# Tuning a nanobody against a Brevundimonas PilZ protein

The target was a PilZ domain-containing protein from Brevundimonas.

Target sequence: MSAAEDPPPDPRRRPRPRVAVSGQIVHGLHREVLDVVVRNLTGGGAKVRLLAPNRMQVTGPIVLRLPSGDHRGVVAWQSGHEVGVKFDPPQG

Starting nanobody, numbered sequentially rather than by an antibody scheme: EVQLVESGGRLVRTGGSLRLSCAASGDTSSIKNAGWFRQAPGKEREVVAEIFIGDGSTWHADFVKGRFTISRDNAKNTVYLQMNSLKPEDTAVYYCAADAPSSGGPYKFHWGQGTQVTVSS

Modelled complex:
């Protein structure tokens, strides 16, 4: 079992282009909006990269805003600019 | 369920200082963040500051930066707002808020009753 959703890419293989979806994280009581690129999206979560140069830490409940709709969830982990989000169960 | 009780609001003069307290009780172990909002008469409620419980990071609205500081007591379920260099435009009811799960349900914002701060010229 890997500790992450995706294994690290092999550096000797050229990575396949990822679907780069521009989106936003809305986080905190102050609803700060941070621009992101979605690296991976599933029904249960997402891996995103923060584009904001001055904001390095995101914790707690969030909304991931995509052109396709919003996903409410929580930050599951962060490593540098990469953020893992776990979505709330689909309830509405 | 989480309950929040604010205290410390009072009348102060321009340039004065005041510390607000927000005591949390109930199922406090799941609180992820807490913060302060304010609402002046006839205006919409606006966020003032936030603290994230997990890593202790803070955020402050631009209109209070350098003057207000949110903090948390490391031994208590209490969040503070230290307000310095107060101005008449800081006059408002100040509300504590926290993001915490409802009993067995999803996260929602929990609000206190509010505490009045009045800054006289």
């Amino acid at each position: 079992m890997s500790a992450a959703e995706d294994p690290p890419p092999d550096p000797r293989r050229r990575p396949r282009p990822r679907v780069a979806v521009s989106g936003q994280i809305v986080h905190g009581l102050h609803r700060e909006v941070l621009d992101v690129v979605v690296r991976n999206l599933t029904g249960g979560g997402a891996k995103v990269r923060l584009l904001a140069p001055n904001r390095m830490q995101v914790t707690g409940p969030i909304v991931l805003r995509l052109p396709s709709g919003d996903h409410r969830g929580v930050v599951a982990w962060q490593s540098g600019h990469e953020v893992g989000v776990k979505f709330d169960p689909p309830q509405g | 369920e989480v309950q929040l009780v604010e205290s410390g609001g009072r009348l102060v003069r321009t340039g004065g200082s005041l510390r607000l307290s927000c005591a949390a009780s109930g199922d406090t172990s799941s609180i992820k963040n807490a913060g302060w909002f304010r609402q002046a008469p006839g205006k919409e409620r606006e966020v003032v500051a936030e603290i994230f419980i997990g890593d202790g990071s803070t955020w402050h609205a631009d209109f209070v930066k350098g003057r207000f500081t949110i903090s948390r007591d490391n031994a208590k379920n209490t969040v503070y707002l230290q307000m310095n260099s107060l101005k008449p435009e800081d006059t408002a009811v100040y509300y504590c808020a926290a993001d915490a799960p409802s009993s067995g349900g999803p996260y929602k914002f929990h609000w206190g009753q509010g505490t009045q701060v009045t800054v006289s010229s």

Every structure and outcome here came from a computational model, and none was measured in a lab.

## 1. W59N and D99W

The first mutant combined W59N in the nanobody's CDR2 with D99W in CDR3. The starting design, which served as the template, had no reliable position on the target, so neither old residue had identifiable partners. The pair was predicted to be damaging. The mutant could not be placed either, leaving no contacts to explain why.

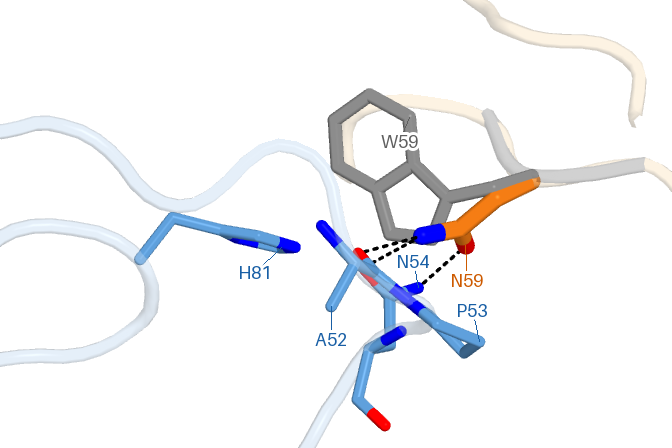
W59N near target A52, P53, N54 and H81, with the old binder superimposed on the new pose (old side chain gray, new one orange, target residues blue). Throughout, dashed lines are the polar contacts of just the one model drawn; the discussion ignores those that don't recur across predictions.

## 2. K32S and F52N

K32S removed a positive charge from CDR1 and F52N an aromatic ring from CDR2, neither with defined contacts. By the model, this mutant was less likely to bind. Its placement remained uncertain, as did the cause, and the template was kept.

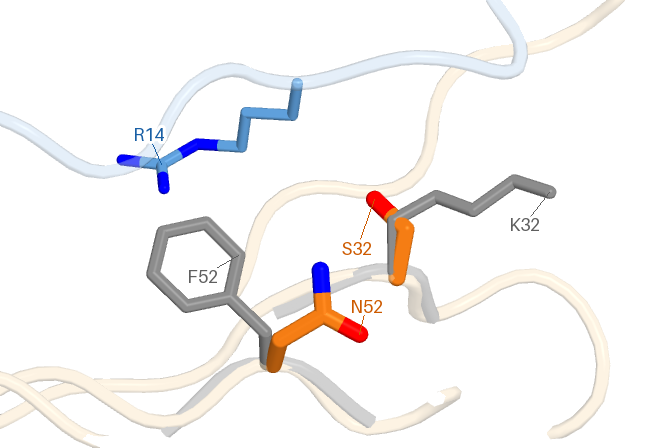
F52N and K32S with target R14, the old binder superimposed on the new pose.

## 3. E50H and A97V

E50H replaced an acidic CDR2 residue with histidine, while A97V added bulk in CDR3. Again, the old residues had no assignable partners. The substitutions were expected to hurt and were dropped, with no dependable structure to suggest a reason.

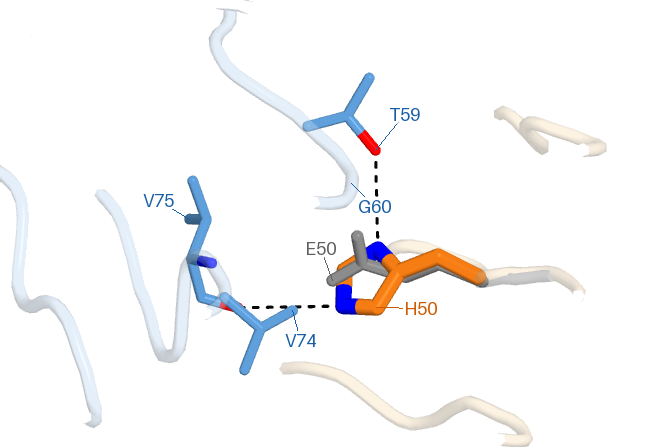
E50H near target T59, G60, V74 and V75, the old binder superimposed on the new pose.

## 4. D99L and Y107W

In CDR3 of the still unplaced starting design, D99L exchanged a charge for a hydrophobic side chain and Y107W enlarged an aromatic one. The mutant was predicted to bind more tightly and became the template.

The nanobody now had a well-defined position. Its L99 rested against target G28, L29 and P61, while its W107 covered target G60, P61 and V74. This largely nonpolar surface probably suited leucine and a broad indole ring, whereas burying aspartate there would be costly. Neither substitution was tested alone.

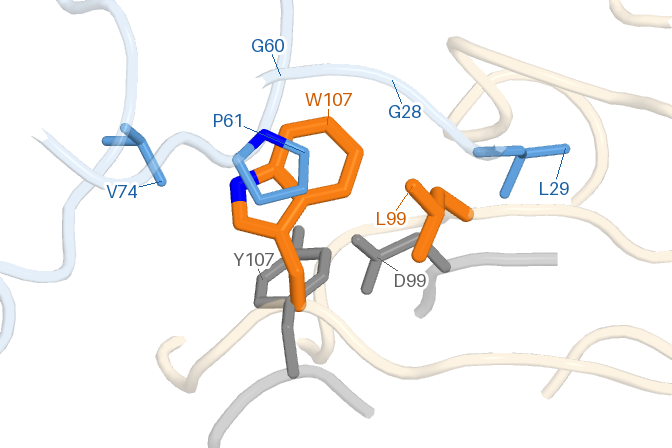
Y107W and D99L with target G28, L29, G60, P61 and V74.

## 5. K32N and D55S

K32N changed a CDR1 lysine with no consistent partner, and D55S a CDR2 aspartate that touched target Q57. Predicted binding was essentially unchanged, so the template stayed.

The new N32 lay against target T59 and hydrogen-bonded to it, backbone included, while binder S55 still met target Q57. However, binder F52 lost target H30 and binder L99 lost target L29. The gains and losses may have cancelled out.

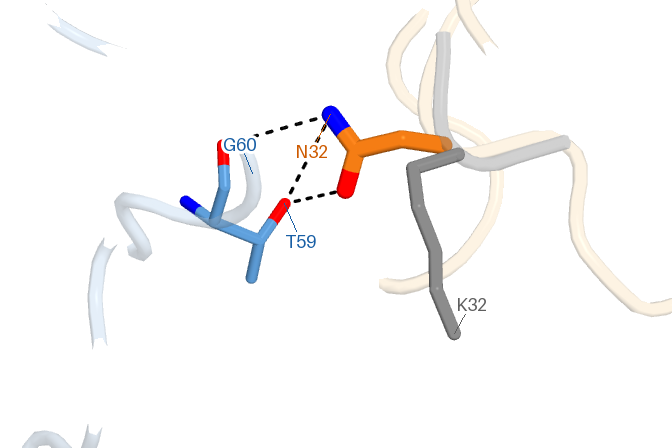
K32N with target T59 and G60.

## 6. W107Y and F109W

W107Y restored tyrosine where tryptophan had covered target G60, P61 and V74, and F109W enlarged a CDR3 ring touching target L29. Together they were predicted to destabilize the complex severely, and were discarded. The model could no longer place the nanobody reliably. Tyrosine may have covered too little surface, or the new tryptophan may have crowded the target leucine.

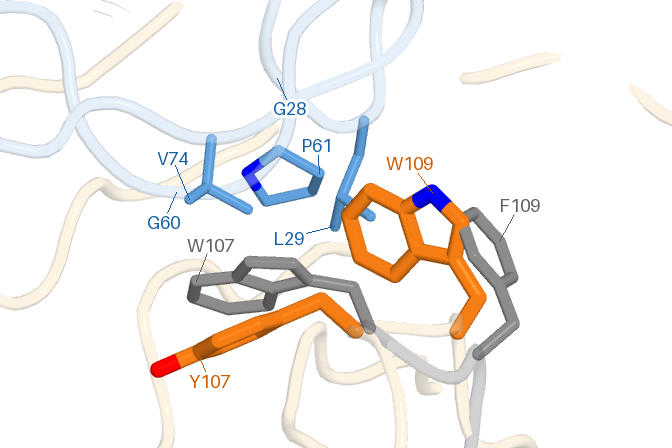
W107Y and F109W overlaid on the template's pose, with target G28, L29, G60, P61 and V74.

## 7. E50D and D55L

E50D shortened a glutamate that sat against target G28 and L29 and hydrogen-bonded to the target's L29 and H30 backbone, as well as to H30 itself. D55L put leucine at the position touching target Q57. This mutant was predicted to bind more weakly and was not kept.

No clear binding mode survived. Aspartate has glutamate's charge but less reach, so it may have fallen short of the target loop, although the leucine could also have contributed.

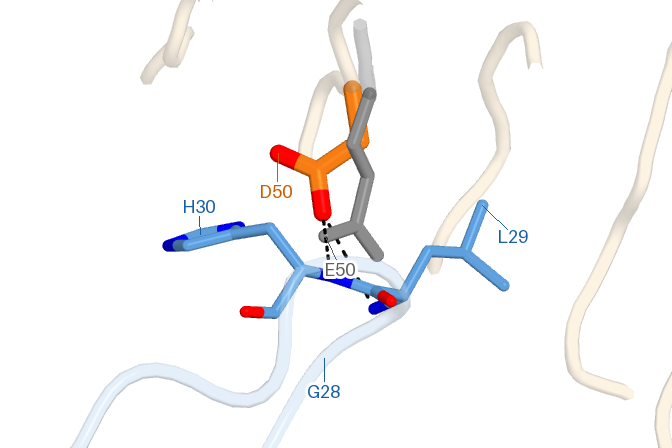
E50D with target G28, L29 and H30.

## 8. A34M and F52P

A34M lengthened a CDR1 residue that grazed target L29, and F52P removed a ring lying against target H27 and H30. The model rated the mutant far less likely to bind, and the template stood. With no trustworthy pose, the reasons were speculative: methionine may not have fitted, and proline may have distorted CDR2.

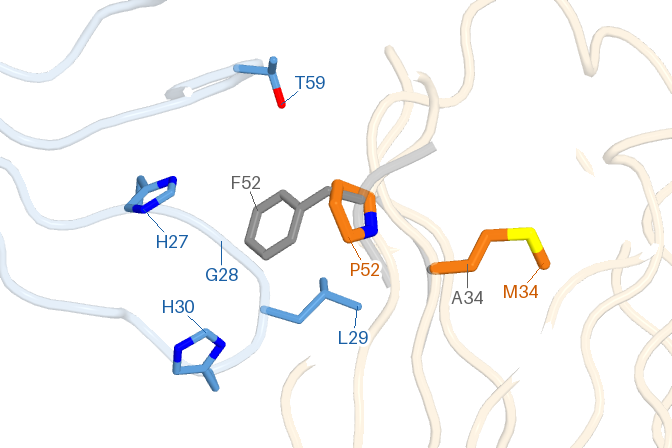
F52P and A34M overlaid on the template's pose, with target H27 to H30 and T59.

## 9. A34G and G35R

A34G and G35R altered neighboring CDR1 residues, each in faint contact with target L29. The combination was predicted to be highly damaging and was set aside. The nanobody lost its defined position, perhaps because arginine needed room that glycine had not, or because the new glycine loosened the backbone.

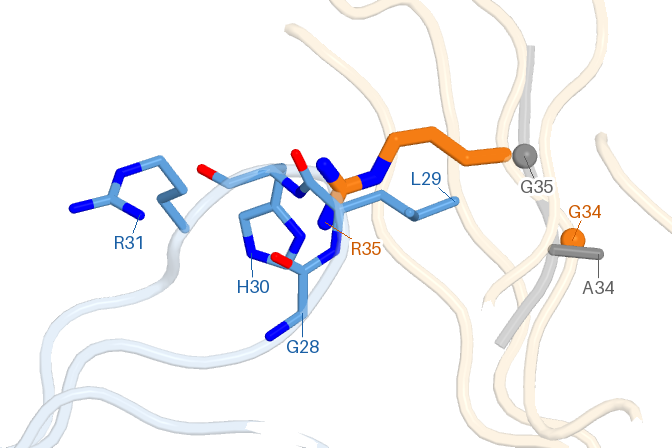
G35R and A34G overlaid on the template's pose, with target G28 to R31.

## 10. A34T and E50R

A34T added a branched side chain where alanine brushed target L29. E50R reversed the charge of the residue hydrogen-bonded to target L29 and H30. Much weaker binding was predicted, and neither was retained. No convincing pose emerged. Arginine's side chain donates hydrogen bonds, so it probably could not replace glutamate as an acceptor for the target backbone.

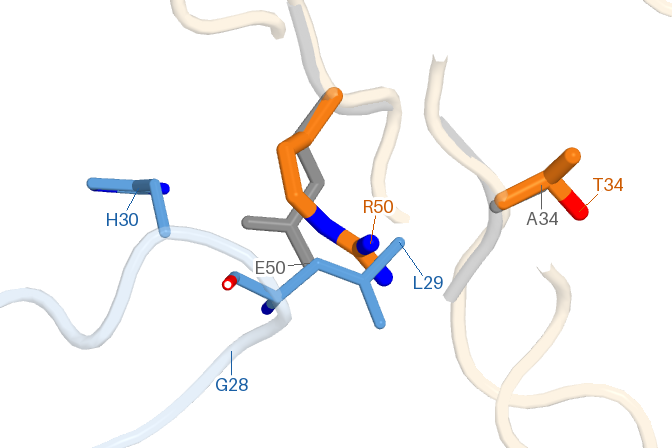
E50R and A34T overlaid on the template's pose, with target G28, L29 and H30.

## 11. G35A and F52P

G35A added a methyl group just within reach of target L29, while F52P again removed the ring beside target H27 and H30. These were expected to hurt badly, leaving the template unchanged. The complex became ill-defined. Proline, shared with mutant 8, was a natural suspect, but both mutants also added bulk near target L29.

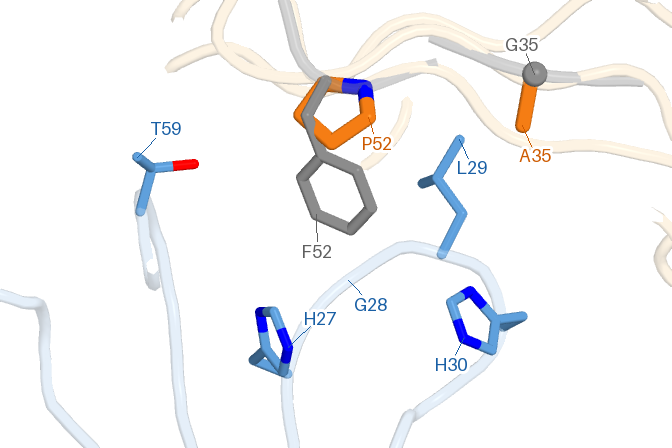
F52P and G35A overlaid on the template's pose, with target H27 to H30 and T59.

## 12. E50Y and L99K

E50Y replaced the glutamate bonded to target L29 and H30, and L99K put a charge where leucine touched target G28, L29 and P61. The pair was predicted to destabilize the complex greatly and was dropped. The nanobody's position was again unresolved. Losing the carboxylate and forcing lysine against a nonpolar patch were both plausible causes.

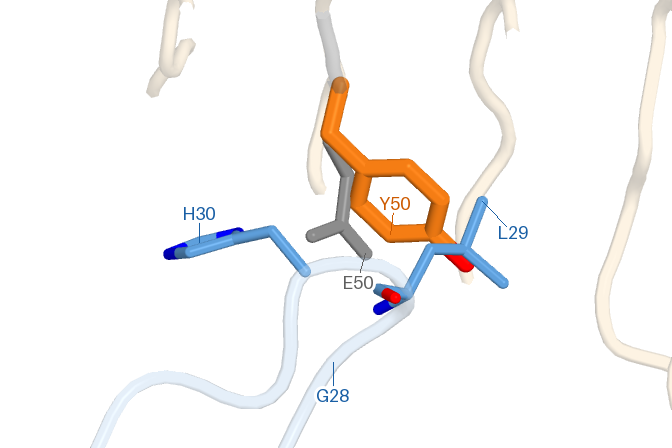
E50Y overlaid on the template's pose, with target G28, L29 and H30.

## 13. K32N and F109I

K32N again replaced the unengaged lysine, this time alongside F109I, where phenylalanine touched target L29. The mutant was predicted to bind much more tightly and became the template.

Binder N32 again nestled against target T59, with hydrogen bonding that included the backbone. Binder I109 kept the contact with target L29, although binder F52 lost target H30. Because asparagine had made the same bonds in mutant 5 without a net gain, a better fit for isoleucine may have mattered. Mutant 5 also carried D55S, however, so the comparison did not isolate F109I.

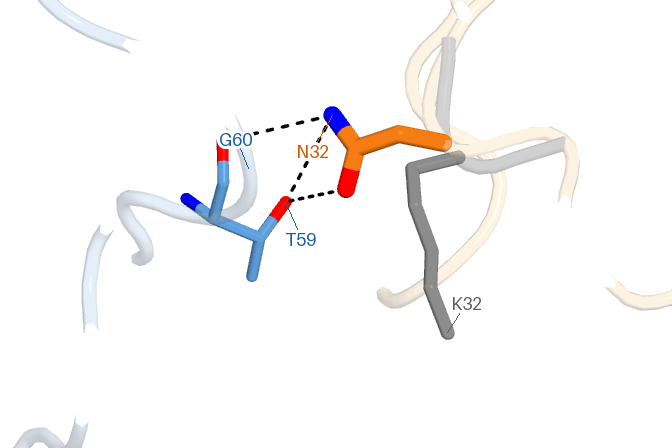
K32N beside target T59 and G60.

## 14. F52V and G104R

F52V shrank the residue now resting on target H27 and G28, and G104R introduced arginine at a CDR3 position with no lasting contact. By the model, binding became less likely, so the template was retained.

Neither new side chain engaged the target consistently. Binder N33 and A97 gained contact with target L29, but binder N32 lost its bond to the target T59 backbone, and binder D55 left target Q57. Removing the ring may have let the nanobody shift.

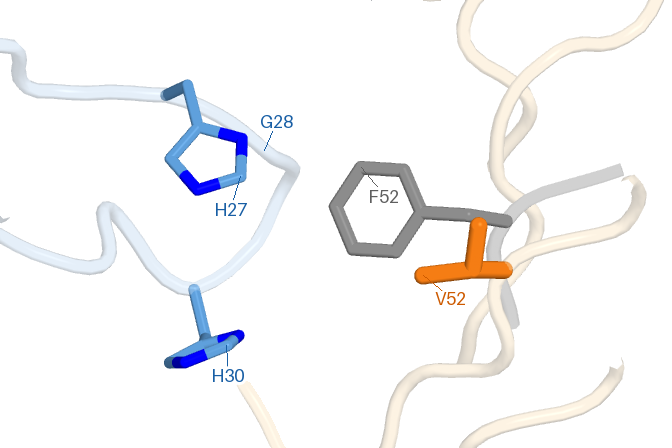
F52V with target H27, G28 and H30.

## 15. F52H and D55S

F52H put a polar ring in place of the phenylalanine against target H27 and G28, while D55S removed the charge beside target Q57. The substitutions were predicted to be advantageous, and both joined the template.

Binder H52 hydrogen-bonded to target T59, and binder S55 stayed against target Q57. Elsewhere, binder N33 picked up target L29 as binder W107 lost target V74. Histidine plausibly helped by combining a flat ring with a polar link to the threonine, though serine's share could not be separated.

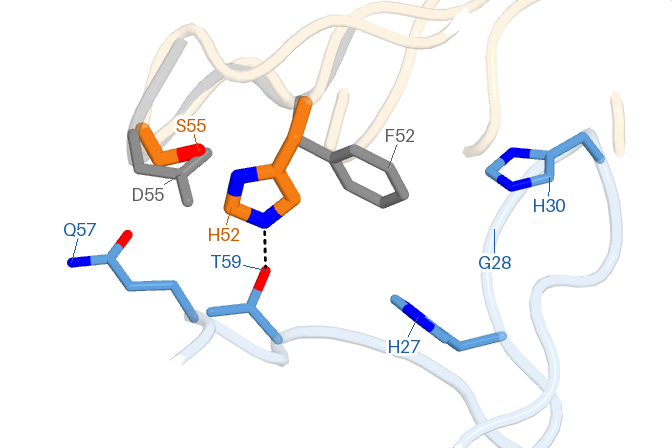
F52H and D55S with target H27, G28, H30, Q57 and T59.

## 16. N32M and G54V

N32M replaced the asparagine hydrogen-bonded to target T59, and G54V enlarged a CDR2 glycine that skimmed target Q57. Predicted binding fell sharply, and the mutant was discarded.

Neither new residue held a stable contact, although binder W107 regained target V74. Methionine cannot reproduce an amide's hydrogen bonding, which probably mattered, and valine may also have strained the CDR2 turn.

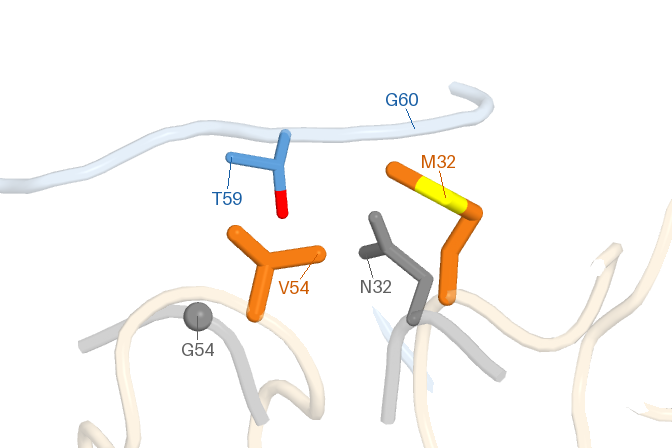
N32M and G54V with target T59 and G60.

## 17. N32S and H52N

N32S and H52N put smaller polar residues at the positions hydrogen-bonded to target T59. The model judged this strongly damaging, so the template stayed.

Binder S32 still touched target T59 but did not hydrogen-bond to it, and binder N52 only grazed target Q57 and T59. Polarity alone was apparently insufficient without suitable reach and geometry.

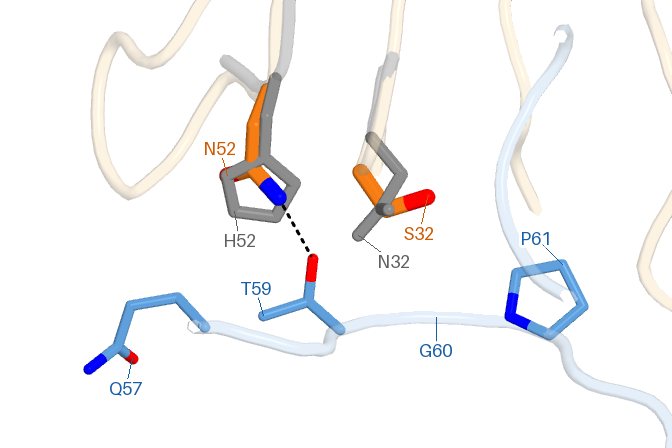
N32S and H52N with target Q57, T59, G60 and P61.

## 18. N33F and E50T

N33F placed a large ring at a CDR1 position touching target L29, while E50T removed the carboxylate bonded to target L29 and H30. This mutant was predicted to bind far more weakly and was rejected. It had no dependable pose. Threonine was probably too short to replace glutamate, and phenylalanine may have crowded the target loop.

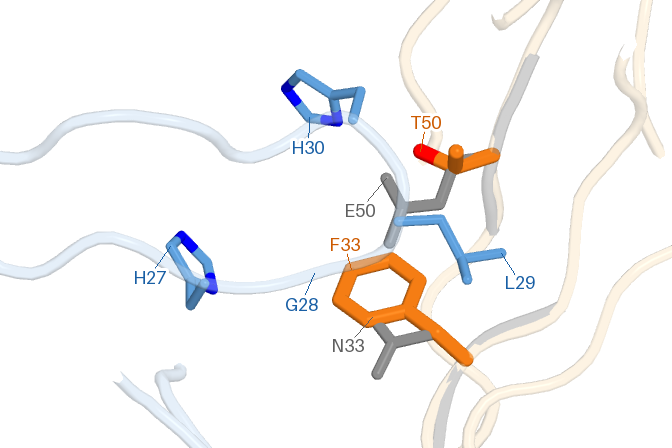
E50T and N33F overlaid on the template's pose, with target H27 to H30.

## The resulting design

Mutant 15 was the best overall, carrying K32N, F52H, D55S, D99L, Y107W and F109I. It had a confidently modelled interface and was predicted to bind much more tightly than the starting nanobody.

Final sequence: EVQLVESGGRLVRTGGSLRLSCAASGDTSSINNAGWFRQAPGKEREVVAEIHIGSGSTWHADFVKGRFTISRDNAKNTVYLQMNSLKPEDTAVYYCAALAPSSGGPWKIHWGQGTQVTVSS

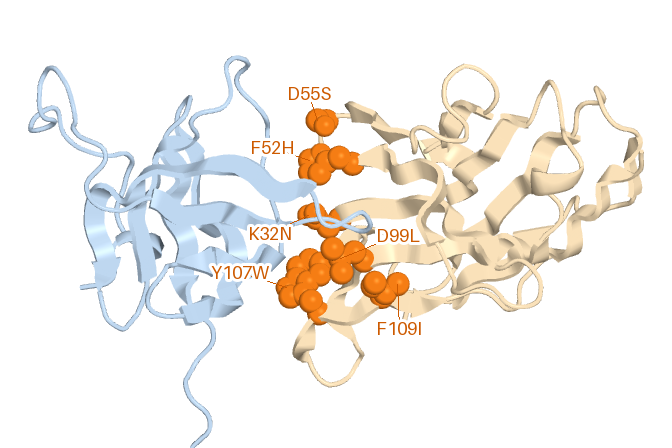
The final complex, with the target pale blue, the binder pale orange and side chains that differ from the start as orange spheres.

## What this target wants

The predictions favored a binder that engaged two target loops. At the first, binder N33, I109 and framework F37 surrounded target L29, while binder W59 and framework V47 met target H30. Binder E50 supplied a long acidic side chain to hydrogen-bond with that loop's backbone. Every mutant replacing it fared worse, though each also carried another substitution.

At the second loop, the model preferred asparagine at binder position 32 and histidine at 52 for hydrogen bonding to target T59, with serine at 55 tolerated beside target Q57. The adjoining nonpolar surface suited hydrophobic partners: binder L99 on target P61, and binder W107 across target G60 and P61.

As far as paired substitutions could show, the predictions argued against extra bulk at binder positions 33 to 35, proline or small side chains at 52, charge at 99 and tryptophan at 109. They favored close nonpolar packing around target L29 and P61, supported by polar side chains able to reach the backbone of both loops.